# Fitting a minibinder to a NADAR domain

A tryptophan carried on a loop is the landmark of this site on a NADAR domain-containing protein from Bacillota. The site also includes a helix bearing valines and positively charged side chains, and a 74-residue minibinder meets it with helices 2 and 3. The structures here are computed, so read every effect on binding as a prediction, not a measurement.

Target sequence: MCEKRIINDFSGDYRFLSNFYQCPFEYKGLTYPNSEAAFQAQKCATEEDKIKYTTTKNPVVAKRMGKKEPGFPANWDEICYGIMKDILTAKFTVPELREKLKATGDATLIEGNHWHDNRWGKCTCDRCQNKDGQNWLGKILMEVRDSLK

Starting binder: QFDHMSKDEMAAAVKRILTNEDESLAERKRQAEELLDAIQRKMARLAAKPAGMSERDQEEYEDLERLMLQLLFR

Predicted structure:
């Protein structure tokens, strides 16, 4: 019996799985420098307001900007999973990235972190040892991978 | 003011802000925003170097990124 392998560190050869990976891609008519910027831009009420995210290469700055968006959708928590999936579907149409994602085979993908994010990933710090990570990012990545066939 | 701090001093400031139960939530949020501004400015200076970032600069940039993430998830 073969154990299913786990990729739980999105660094090095697996950095492309991270939303912080610098990889320009097109989503709904705009080119974003990374998927974090694309995701935060979807909090904007107008297409014009999204443009500043196309030049925000620092993903943590994009995250900070998104936290302050005045047009932030009231139902964001209900729609954000689907929005991330749409964005990552677009990201992984880039040929090099598509092939890298396919090469992960059937491995379980888990976004490990040390900053207590147990919604999108699984925090591995001592404080979070007994918490189940929801791993939404890993789940979406595996869903997108499955759609590539 | 946090602008004159080294990366290590900023890391200590992050820890103080996140663990200081004697200050109000509003004051801790205010300090966190000021520290985020300072970290962001330091990251921008590293990224703007005309010759590009050295390996040491890249390591510092990534460490500063992690500090911002710690503040944003609190």
């Amino acid at each position: 019996m073969c154990e299913k392998r786990i990729i739980n560190d999105f660094s090095g050869d697996y950095r492309f799985l991270s939303n912080f990976y610098q990889c320009p891609f097109e989503y709904k008519g705009l080119t974003y420098p990374n998927s974090e910027a694309a995701f935060q831009a979807q909090k904007c009420a107008t297409e014009e307001d999204k443009i500043k995210y196309t030049t925000t290469k620092n993903p943590v700055v994009a995250k900070r900007m998104g936290k302050k968006e005045p047009g932030f959708p009231a139902n964001w928590d209900e729609i954000c999973y689907g929005i991330m999936k749409d964005i990552l579907t677009a990201k992984f149409t880039v040929p090099e990235l598509r092939e890298k994602l396919k090469a992960t085979g059937d491995a379980t993908l888990i976004e490990g972190n040390h900053w207590h994010d147990n919604r999108w990933g699984k925090c591995t710090c001592d404080r979070c040892q007994n918490k189940d990570g929801q791993n939404w990012l890993g789940k979406i990545l595996m869903e997108v991978r499955d759609s590539l066939k | 003011q946090f602008d004159h701090m080294s990366k290590d001093e900023m890391a200590a400031a992050v820890k103080r802000i996140l663990t200081n139960e004697d200050e109000s939530l509003a004051e801790r949020k205010r300090q966190a925003e000021e520290l985020l501004d300072a970290i962001q400015r330091k990251m921008a200076r590293l990224a703007a170097k005309p010759a590009g970032m050295s390996e040491r600069d890249q390591e510092e940039y990534e460490d500063l990124e992690r500090l911002m993430l710690q503040l944003l998830f609190r």

Each mutant is made from, and compared with, the best design so far, called the reference. All replacements are in the binder.

## 1. Arg74Gln

Problem: What happens when the binder's last residue, a loop arginine, becomes glutamine?

Solution: Predicted binding is improved, and Arg74Gln enters the reference. Arginine only grazes target Arg127, while glutamine grazes both Arg127 and His116. Such faint contacts explain little, though removing a positive charge near Arg127 may ease repulsion.

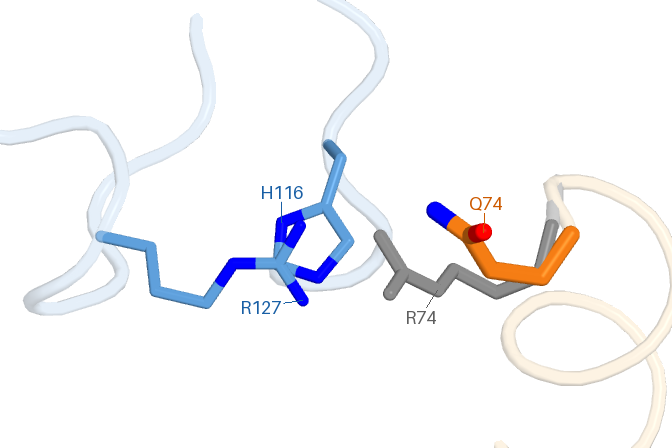
Arg74Gln with target His116 and Arg127, showing the old side chain in gray, the new one in orange and target residues in blue. In every panel, a dashed line is a polar contact in that particular model; the text follows the consensus of the predictions, so the two can differ.

## 2. Asp37Arg

Problem: How does reversing this charge on binder helix 2 affect the complex?

Solution: Predicted binding is greatly reduced, so Asp37 stays. The aspartate forms a salt bridge with target Arg64, whereas the mutant cannot be placed reliably on the target. The likely cause is that an attractive pair becomes two repelling arginines.

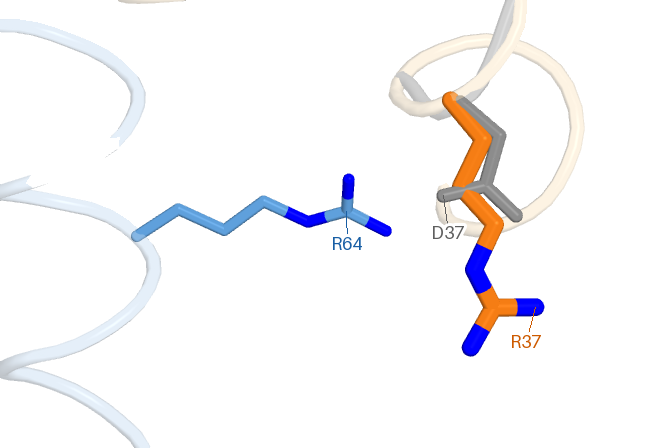
Asp37Arg overlaid on the reference pose, with target Arg64.

## 3. Leu36Met

Problem: What follows when a branched leucine on helix 2 becomes an unbranched methionine?

Solution: The replacement improves predicted binding and is carried forward. Both side chains rest against target Arg64, and binder Glu65 loses its contact with target Val60. The contacts offer no clear explanation, but flexible methionine may fit better along the arginine's hydrocarbon stem.

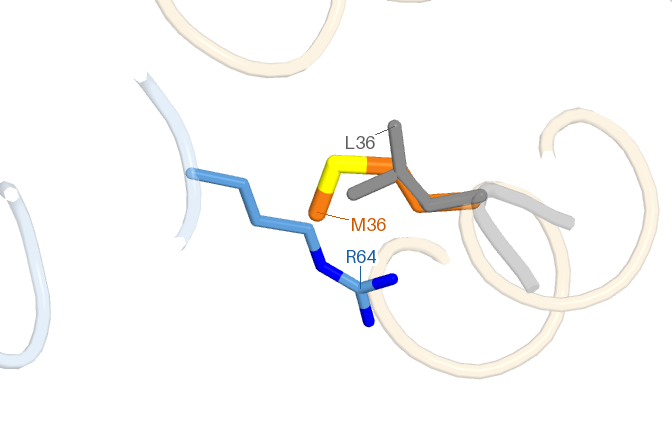
Leu36Met beside target Arg64.

## 4. Arg66Gln

Problem: Does it matter if this helix 3 arginine becomes a neutral glutamine?

Solution: Predicted binding is essentially unchanged, and the reference stands. Arginine has no lasting contact with the target, while glutamine lies against the loop tryptophan, target Trp115. That added contact brings no evident benefit by itself.

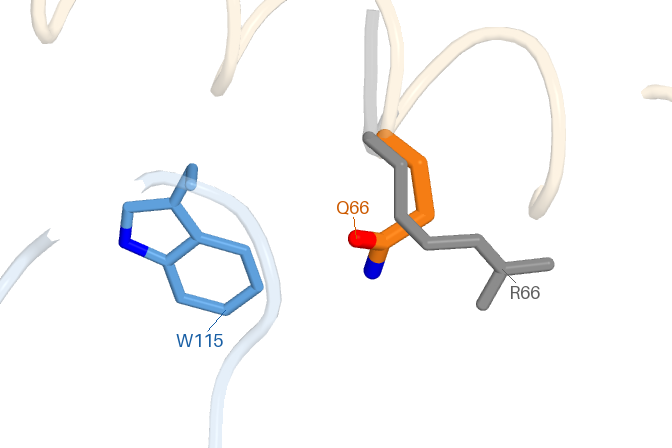
Arg66Gln beside target Trp115.

## 5. Phe73Ser

Problem: What is the effect of trading an aromatic ring near the end of helix 3 for a small hydroxyl side chain?

Solution: The trade leaves predicted binding about the same and is not adopted. Phenylalanine packs against target Trp115 and Asp117. Serine still touches Trp115 and hydrogen-bonds to its backbone, which may compensate for the missing ring.

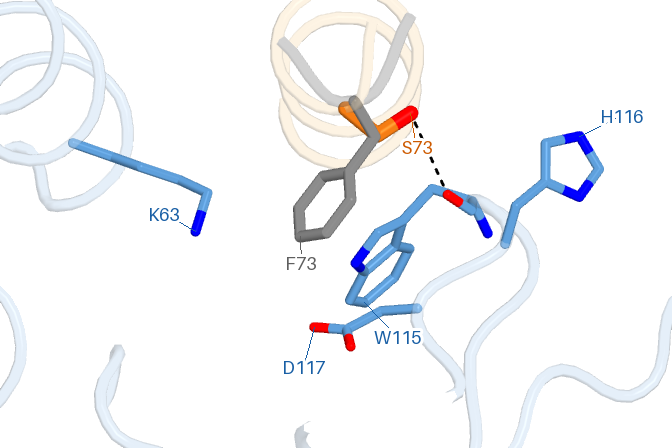
Phe73Ser with target Lys63, Trp115, His116 and Asp117.

## 6. Met36Ile/Tyr61Arg/Glu65Leu/Leu69Phe

Problem: How do these replacements across helices 2 and 3 act together?

Solution: They reduce predicted binding sharply, and none is kept. In the reference, Met36 touches target Arg64, Tyr61 grazes target Asn58, and Glu65 pairs with target Arg15 while touching Phe20. Binder Leu69 nestles among target Phe20, Val60, Lys63 and Trp115. The mutant has no dependable bound arrangement. A lost salt bridge and crowding at position 69 are plausible causes, but neither is isolated.

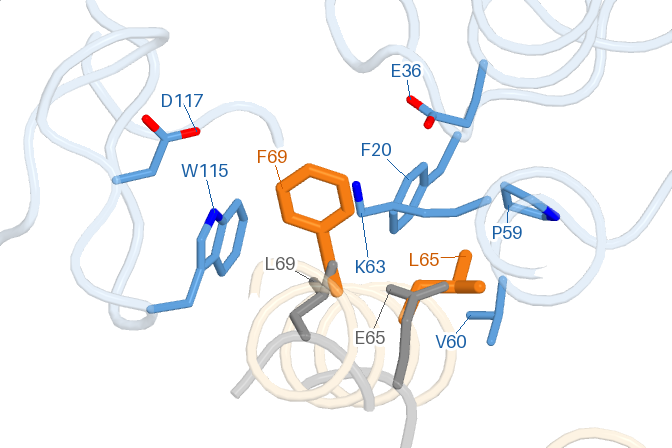
Leu69Phe and Glu65Leu with target residues including Phe20, Val60, Lys63 and Trp115.

## 7. Asp37Glu/Leu69Ile/Gln70Ser/Phe73Asn

Problem: What comes of lengthening an acid on helix 2 while reshaping the end of helix 3?

Solution: Predicted binding is reduced, so the reference holds. Glu37 preserves the salt bridge to target Arg64, and position 70 still skims target Trp115. Ile69 keeps target Phe20 and Trp115 but loses Val60 and Lys63, while Asn73 makes only glancing contacts. Thinner packing along helix 3 may be responsible, though no single replacement can be blamed.

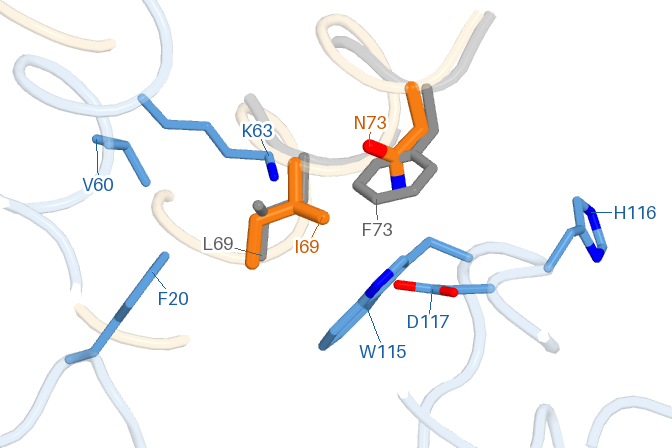
Leu69Ile and Phe73Asn with target residues including Phe20, Val60, Lys63 and Trp115.

## 8. Glu33His

Problem: How does histidine compare with glutamate at this helix 2 position?

Solution: Histidine reduces predicted binding, and Glu33 remains. Glutamate forms salt bridges with target Arg64 and Lys68, plus a backbone hydrogen bond with Arg64. Histidine retains hydrogen bonding to Arg64 but makes neither salt bridge, suggesting that the negative charge matters.

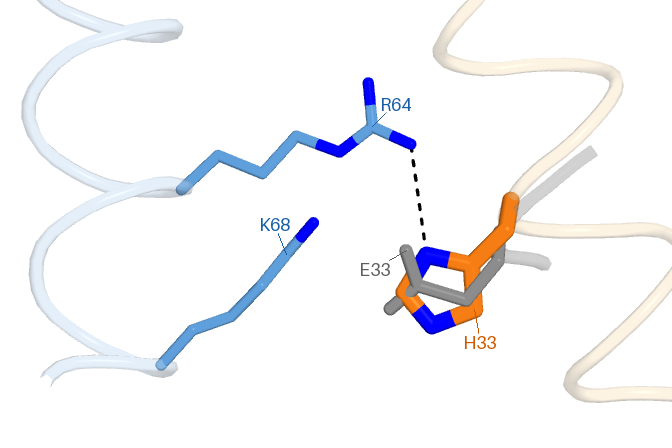
Glu33His with target Arg64 and Lys68.

## 9. Met36Lys/Met43Ile/Met68Val/Gln70His

Problem: What happens when three methionines are replaced and position 70 becomes histidine?

Solution: A large reduction in predicted binding follows, and the mutant is set aside. In the reference, Met36 lies against target Arg64, Met43 and Met68 meet target Val60, and Gln70 brushes target Trp115. The mutant's placement is uncertain. Lysine might repel Arg64, and the shorter, branched residues might fit Val60 poorly, but these effects cannot be separated.

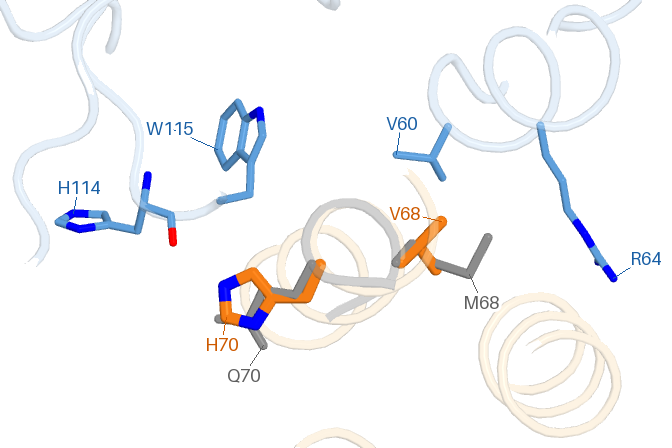
Met68Val and Gln70His overlaid on the reference pose, with target Val60, Arg64, His114 and Trp115.

## 10. Met36Trp/Leu69Gln/Gln70Met/Phe73His

Problem: How does a large ring on helix 2 combine with three replacements on helix 3?

Solution: Predicted binding is reduced, leaving the reference in place. Trp36 reaches target Val60 and Val61 as well as Arg64, and Gln69 keeps leucine's partners while hydrogen-bonding to target Lys63. Met70 has no stable contact, and His73 retains target Trp115 but not Asp117.

Elsewhere, binder Glu62 gains a salt bridge to target Arg15. However, binder Asp37 loses its bridge to Arg64, and binder Glu33 loses both its bridge to target Lys68 and its backbone hydrogen bond with Arg64. These losses may outweigh the new contacts.

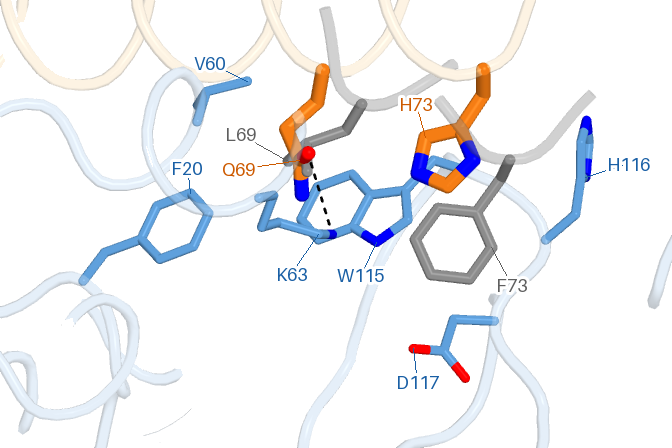
Leu69Gln and Phe73His with target residues including Phe20, Val60, Lys63 and Trp115.

## 11. Leu72Tyr

Problem: What does tyrosine do in place of this helix 3 leucine?

Solution: It greatly reduces predicted binding, so Leu72 is retained. Both residues lie against target Lys63, Arg64 and Lys67, but tyrosine lacks the backbone hydrogen bond with Lys67. Binder Glu33 also loses its salt bridge to target Lys68, and binder Gln40 and Met43 lose packing against target Arg64 and Val60, respectively. The larger ring may shift helix 2 out of position.

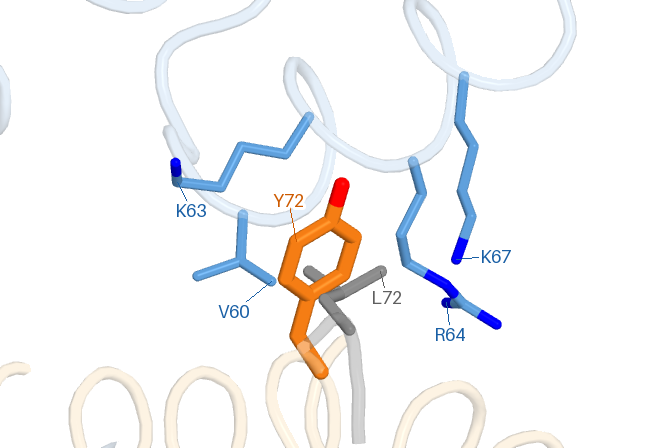
Leu72Tyr with target Val60, Lys63, Arg64 and Lys67.

## 12. Glu33Trp

Problem: How does a broad aromatic side chain fare at position 33?

Solution: Predicted binding is strongly reduced, and the reference keeps Glu33. Tryptophan packs against target Arg64 and Lys68 without glutamate's salt bridges or backbone hydrogen bond. Histidine kept hydrogen bonding and cost less, consistent with this position needing polar interactions.

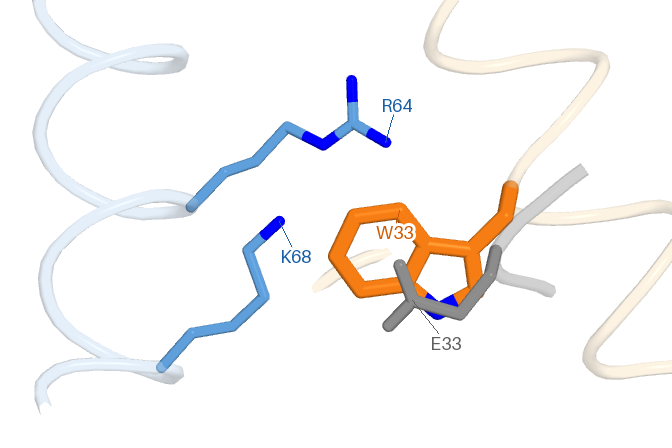
Glu33Trp with target Arg64 and Lys68.

## 13. Gln40Val/Gln70Ile/Leu72Val/Phe73Ser

Problem: What results from three smaller side chains and an isoleucine at position 70?

Solution: Predicted binding is roughly unchanged, and the set is not adopted. Val40 keeps target Val61 but gives up packing and a hydrogen bond with Arg64. Val72 still meets target Lys63 and Arg64 and keeps the backbone hydrogen bond with Lys67, although it no longer packs there. Ile70 and Ser73 touch the target only lightly. In this combination, smaller residues at 40 and 72 appear tolerable.

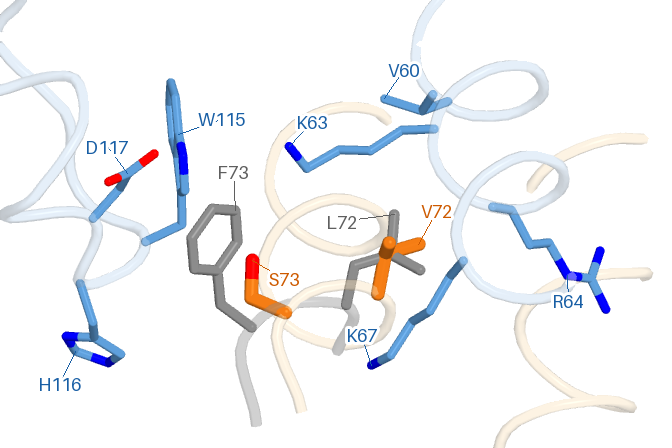
Leu72Val and Phe73Ser with target residues including Lys63, Arg64, Lys67 and Trp115.

## 14. Glu59Gln/Arg66Gln/Gln70Ile/Phe73Ser

Problem: What is the joint effect of these replacements along helix 3?

Solution: Together they improve predicted binding, and all four join the reference. Gln66 and Ile70 now pack against target Trp115, where their predecessors made little or no contact. Ser73 gives up phenylalanine's packing with target Asp117 but touches Trp115 and hydrogen-bonds to its backbone. Position 59 has no persistent contact before or after.

A closer fit around the tryptophan may explain the gain. Arg66Gln and Phe73Ser each made little difference alone, and no single replacement can take the credit.

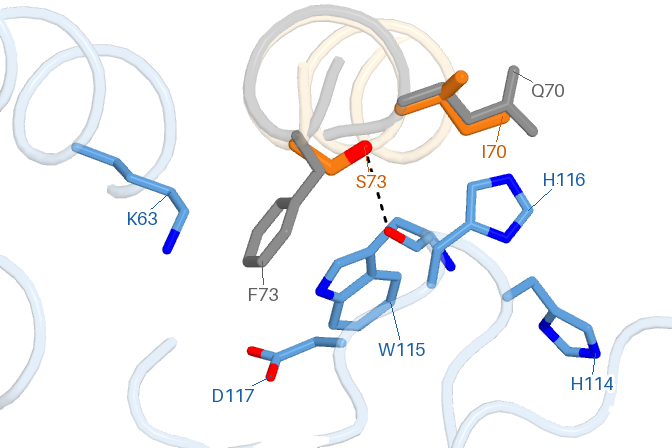
Phe73Ser and Gln70Ile with target Lys63, His114, Trp115, His116 and Asp117.

## 15. Glu65Ile

Problem: What happens when this helix 3 acid becomes hydrophobic?

Solution: Predicted binding is greatly reduced, so Glu65 stays. Isoleucine keeps target Phe20 and adds Pro59 and Val60, but cannot form the salt bridge to target Arg15. Binder Glu62 picks up Arg15 and binder Met43 reaches target Asn58, while binder Glu33 loses its backbone hydrogen bond with target Arg64 and its bridge to Lys68. Glu65 may therefore help align the whole interface.

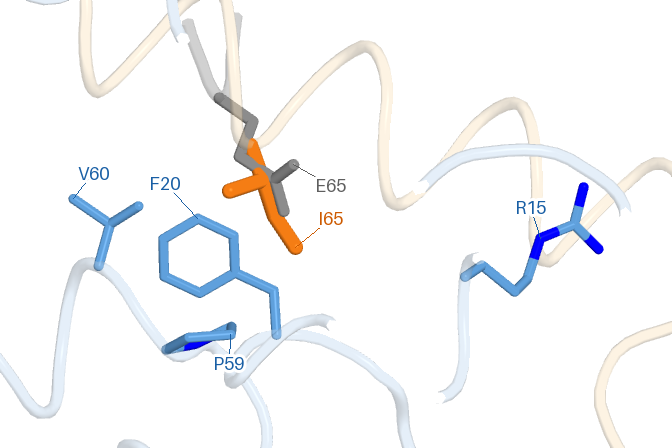
Glu65Ile with target Arg15, Phe20, Pro59 and Val60.

## 16. Leu69Tyr

Problem: How does tyrosine suit a helix 3 position that touches two target aromatic residues?

Solution: The mutant shows much reduced predicted binding, and Leu69 remains. Tyrosine keeps target Phe20, Lys63 and Trp115 but loses Val60. Its long, flat ring probably fits this space less well than compact leucine does.

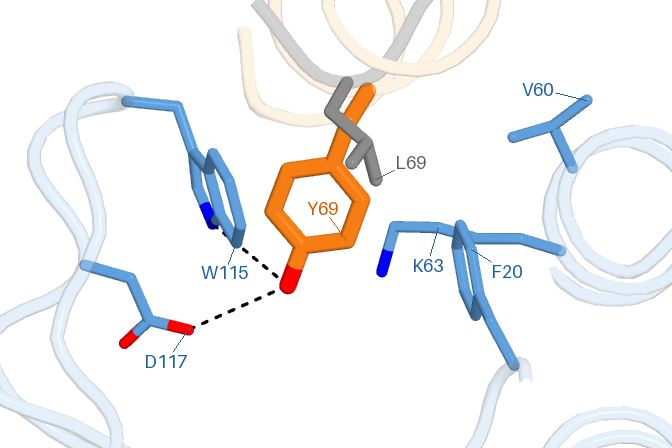
Leu69Tyr with target Phe20, Val60, Lys63, Trp115 and Asp117.

## 17. Tyr61Ser

Problem: What follows from shrinking this helix 3 tyrosine to serine?

Solution: Predicted binding is practically unchanged, and the reference keeps Tyr61. By now tyrosine only brushes target Asn58, and serine makes no regular contact, so there seems to be little to lose.

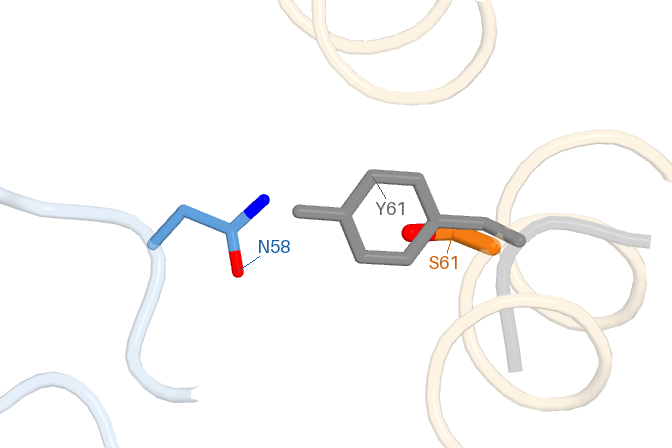
Tyr61Ser beside target Asn58.

## 18. Met68Leu

Problem: How does leucine compare with the similarly sized methionine on helix 3?

Solution: Leucine reduces predicted binding severely and is not kept. Both residues touch target Val60. Binder Glu65 gains contact with Val60, but binder Met43 loses it, and binder Leu72 stops packing against target Lys67. Branching may disturb the neighbors, although these shifts do not fully explain so large an effect.

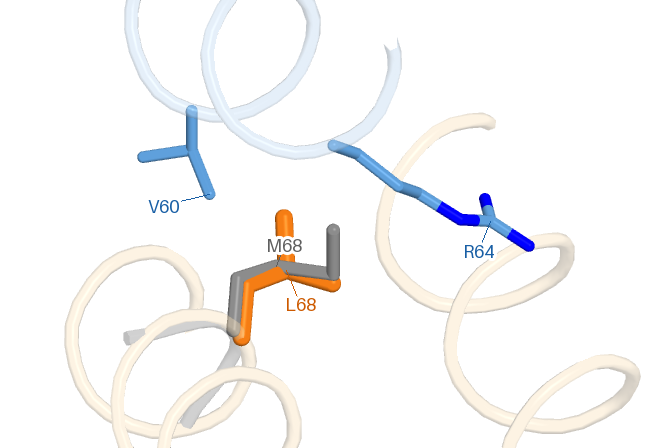
Met68Leu with target Val60 and Arg64.

## The resulting design

Mutant 14 is the best overall, with predicted binding greatly improved over the start and a confidently modeled interface. It carries Leu36Met/Glu59Gln/Arg66Gln/Gln70Ile/Phe73Ser/Arg74Gln.

Final binder: QFDHMSKDEMAAAVKRILTNEDESLAERKRQAEELMDAIQRKMARLAAKPAGMSERDQQEYEDLEQLMLILLSQ

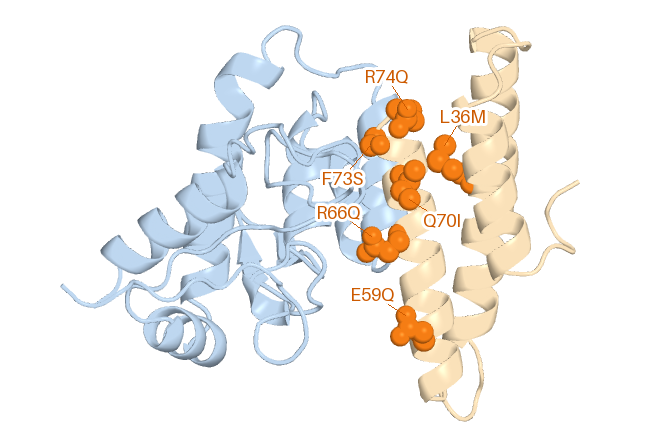
The whole final complex, with the target in pale blue, the binder in pale orange and side chains that differ from the start as orange spheres.

## What this target wants from a binder

The predictions favor acids facing the target's positive charges: binder Glu33 for target Arg64 and Lys68, Asp37 for target Arg64, and Glu65 for target Arg15.

They also favor closely fitted, nonaromatic hydrophobic residues. Binder Met36 lies along target Arg64, and binder Met43 and Met68 meet target Val60. Binder Leu69 sits among target Phe20, Val60, Lys63 and Trp115, while binder Leu72 rests against target Lys63, Arg64 and Lys67. Around target Trp115, the favored binder combination is Gln66, Ile70 and a small, hydrogen-bonding Ser73, followed by neutral Gln74. Position 61 needs no large side chain.

On these predictions, avoid removing or reversing the three key negative charges, placing tyrosine at 69 or 72, and treating leucine as equivalent to methionine at 68. Judge any added contact by what happens to the salt bridges and packing across the rest of the interface.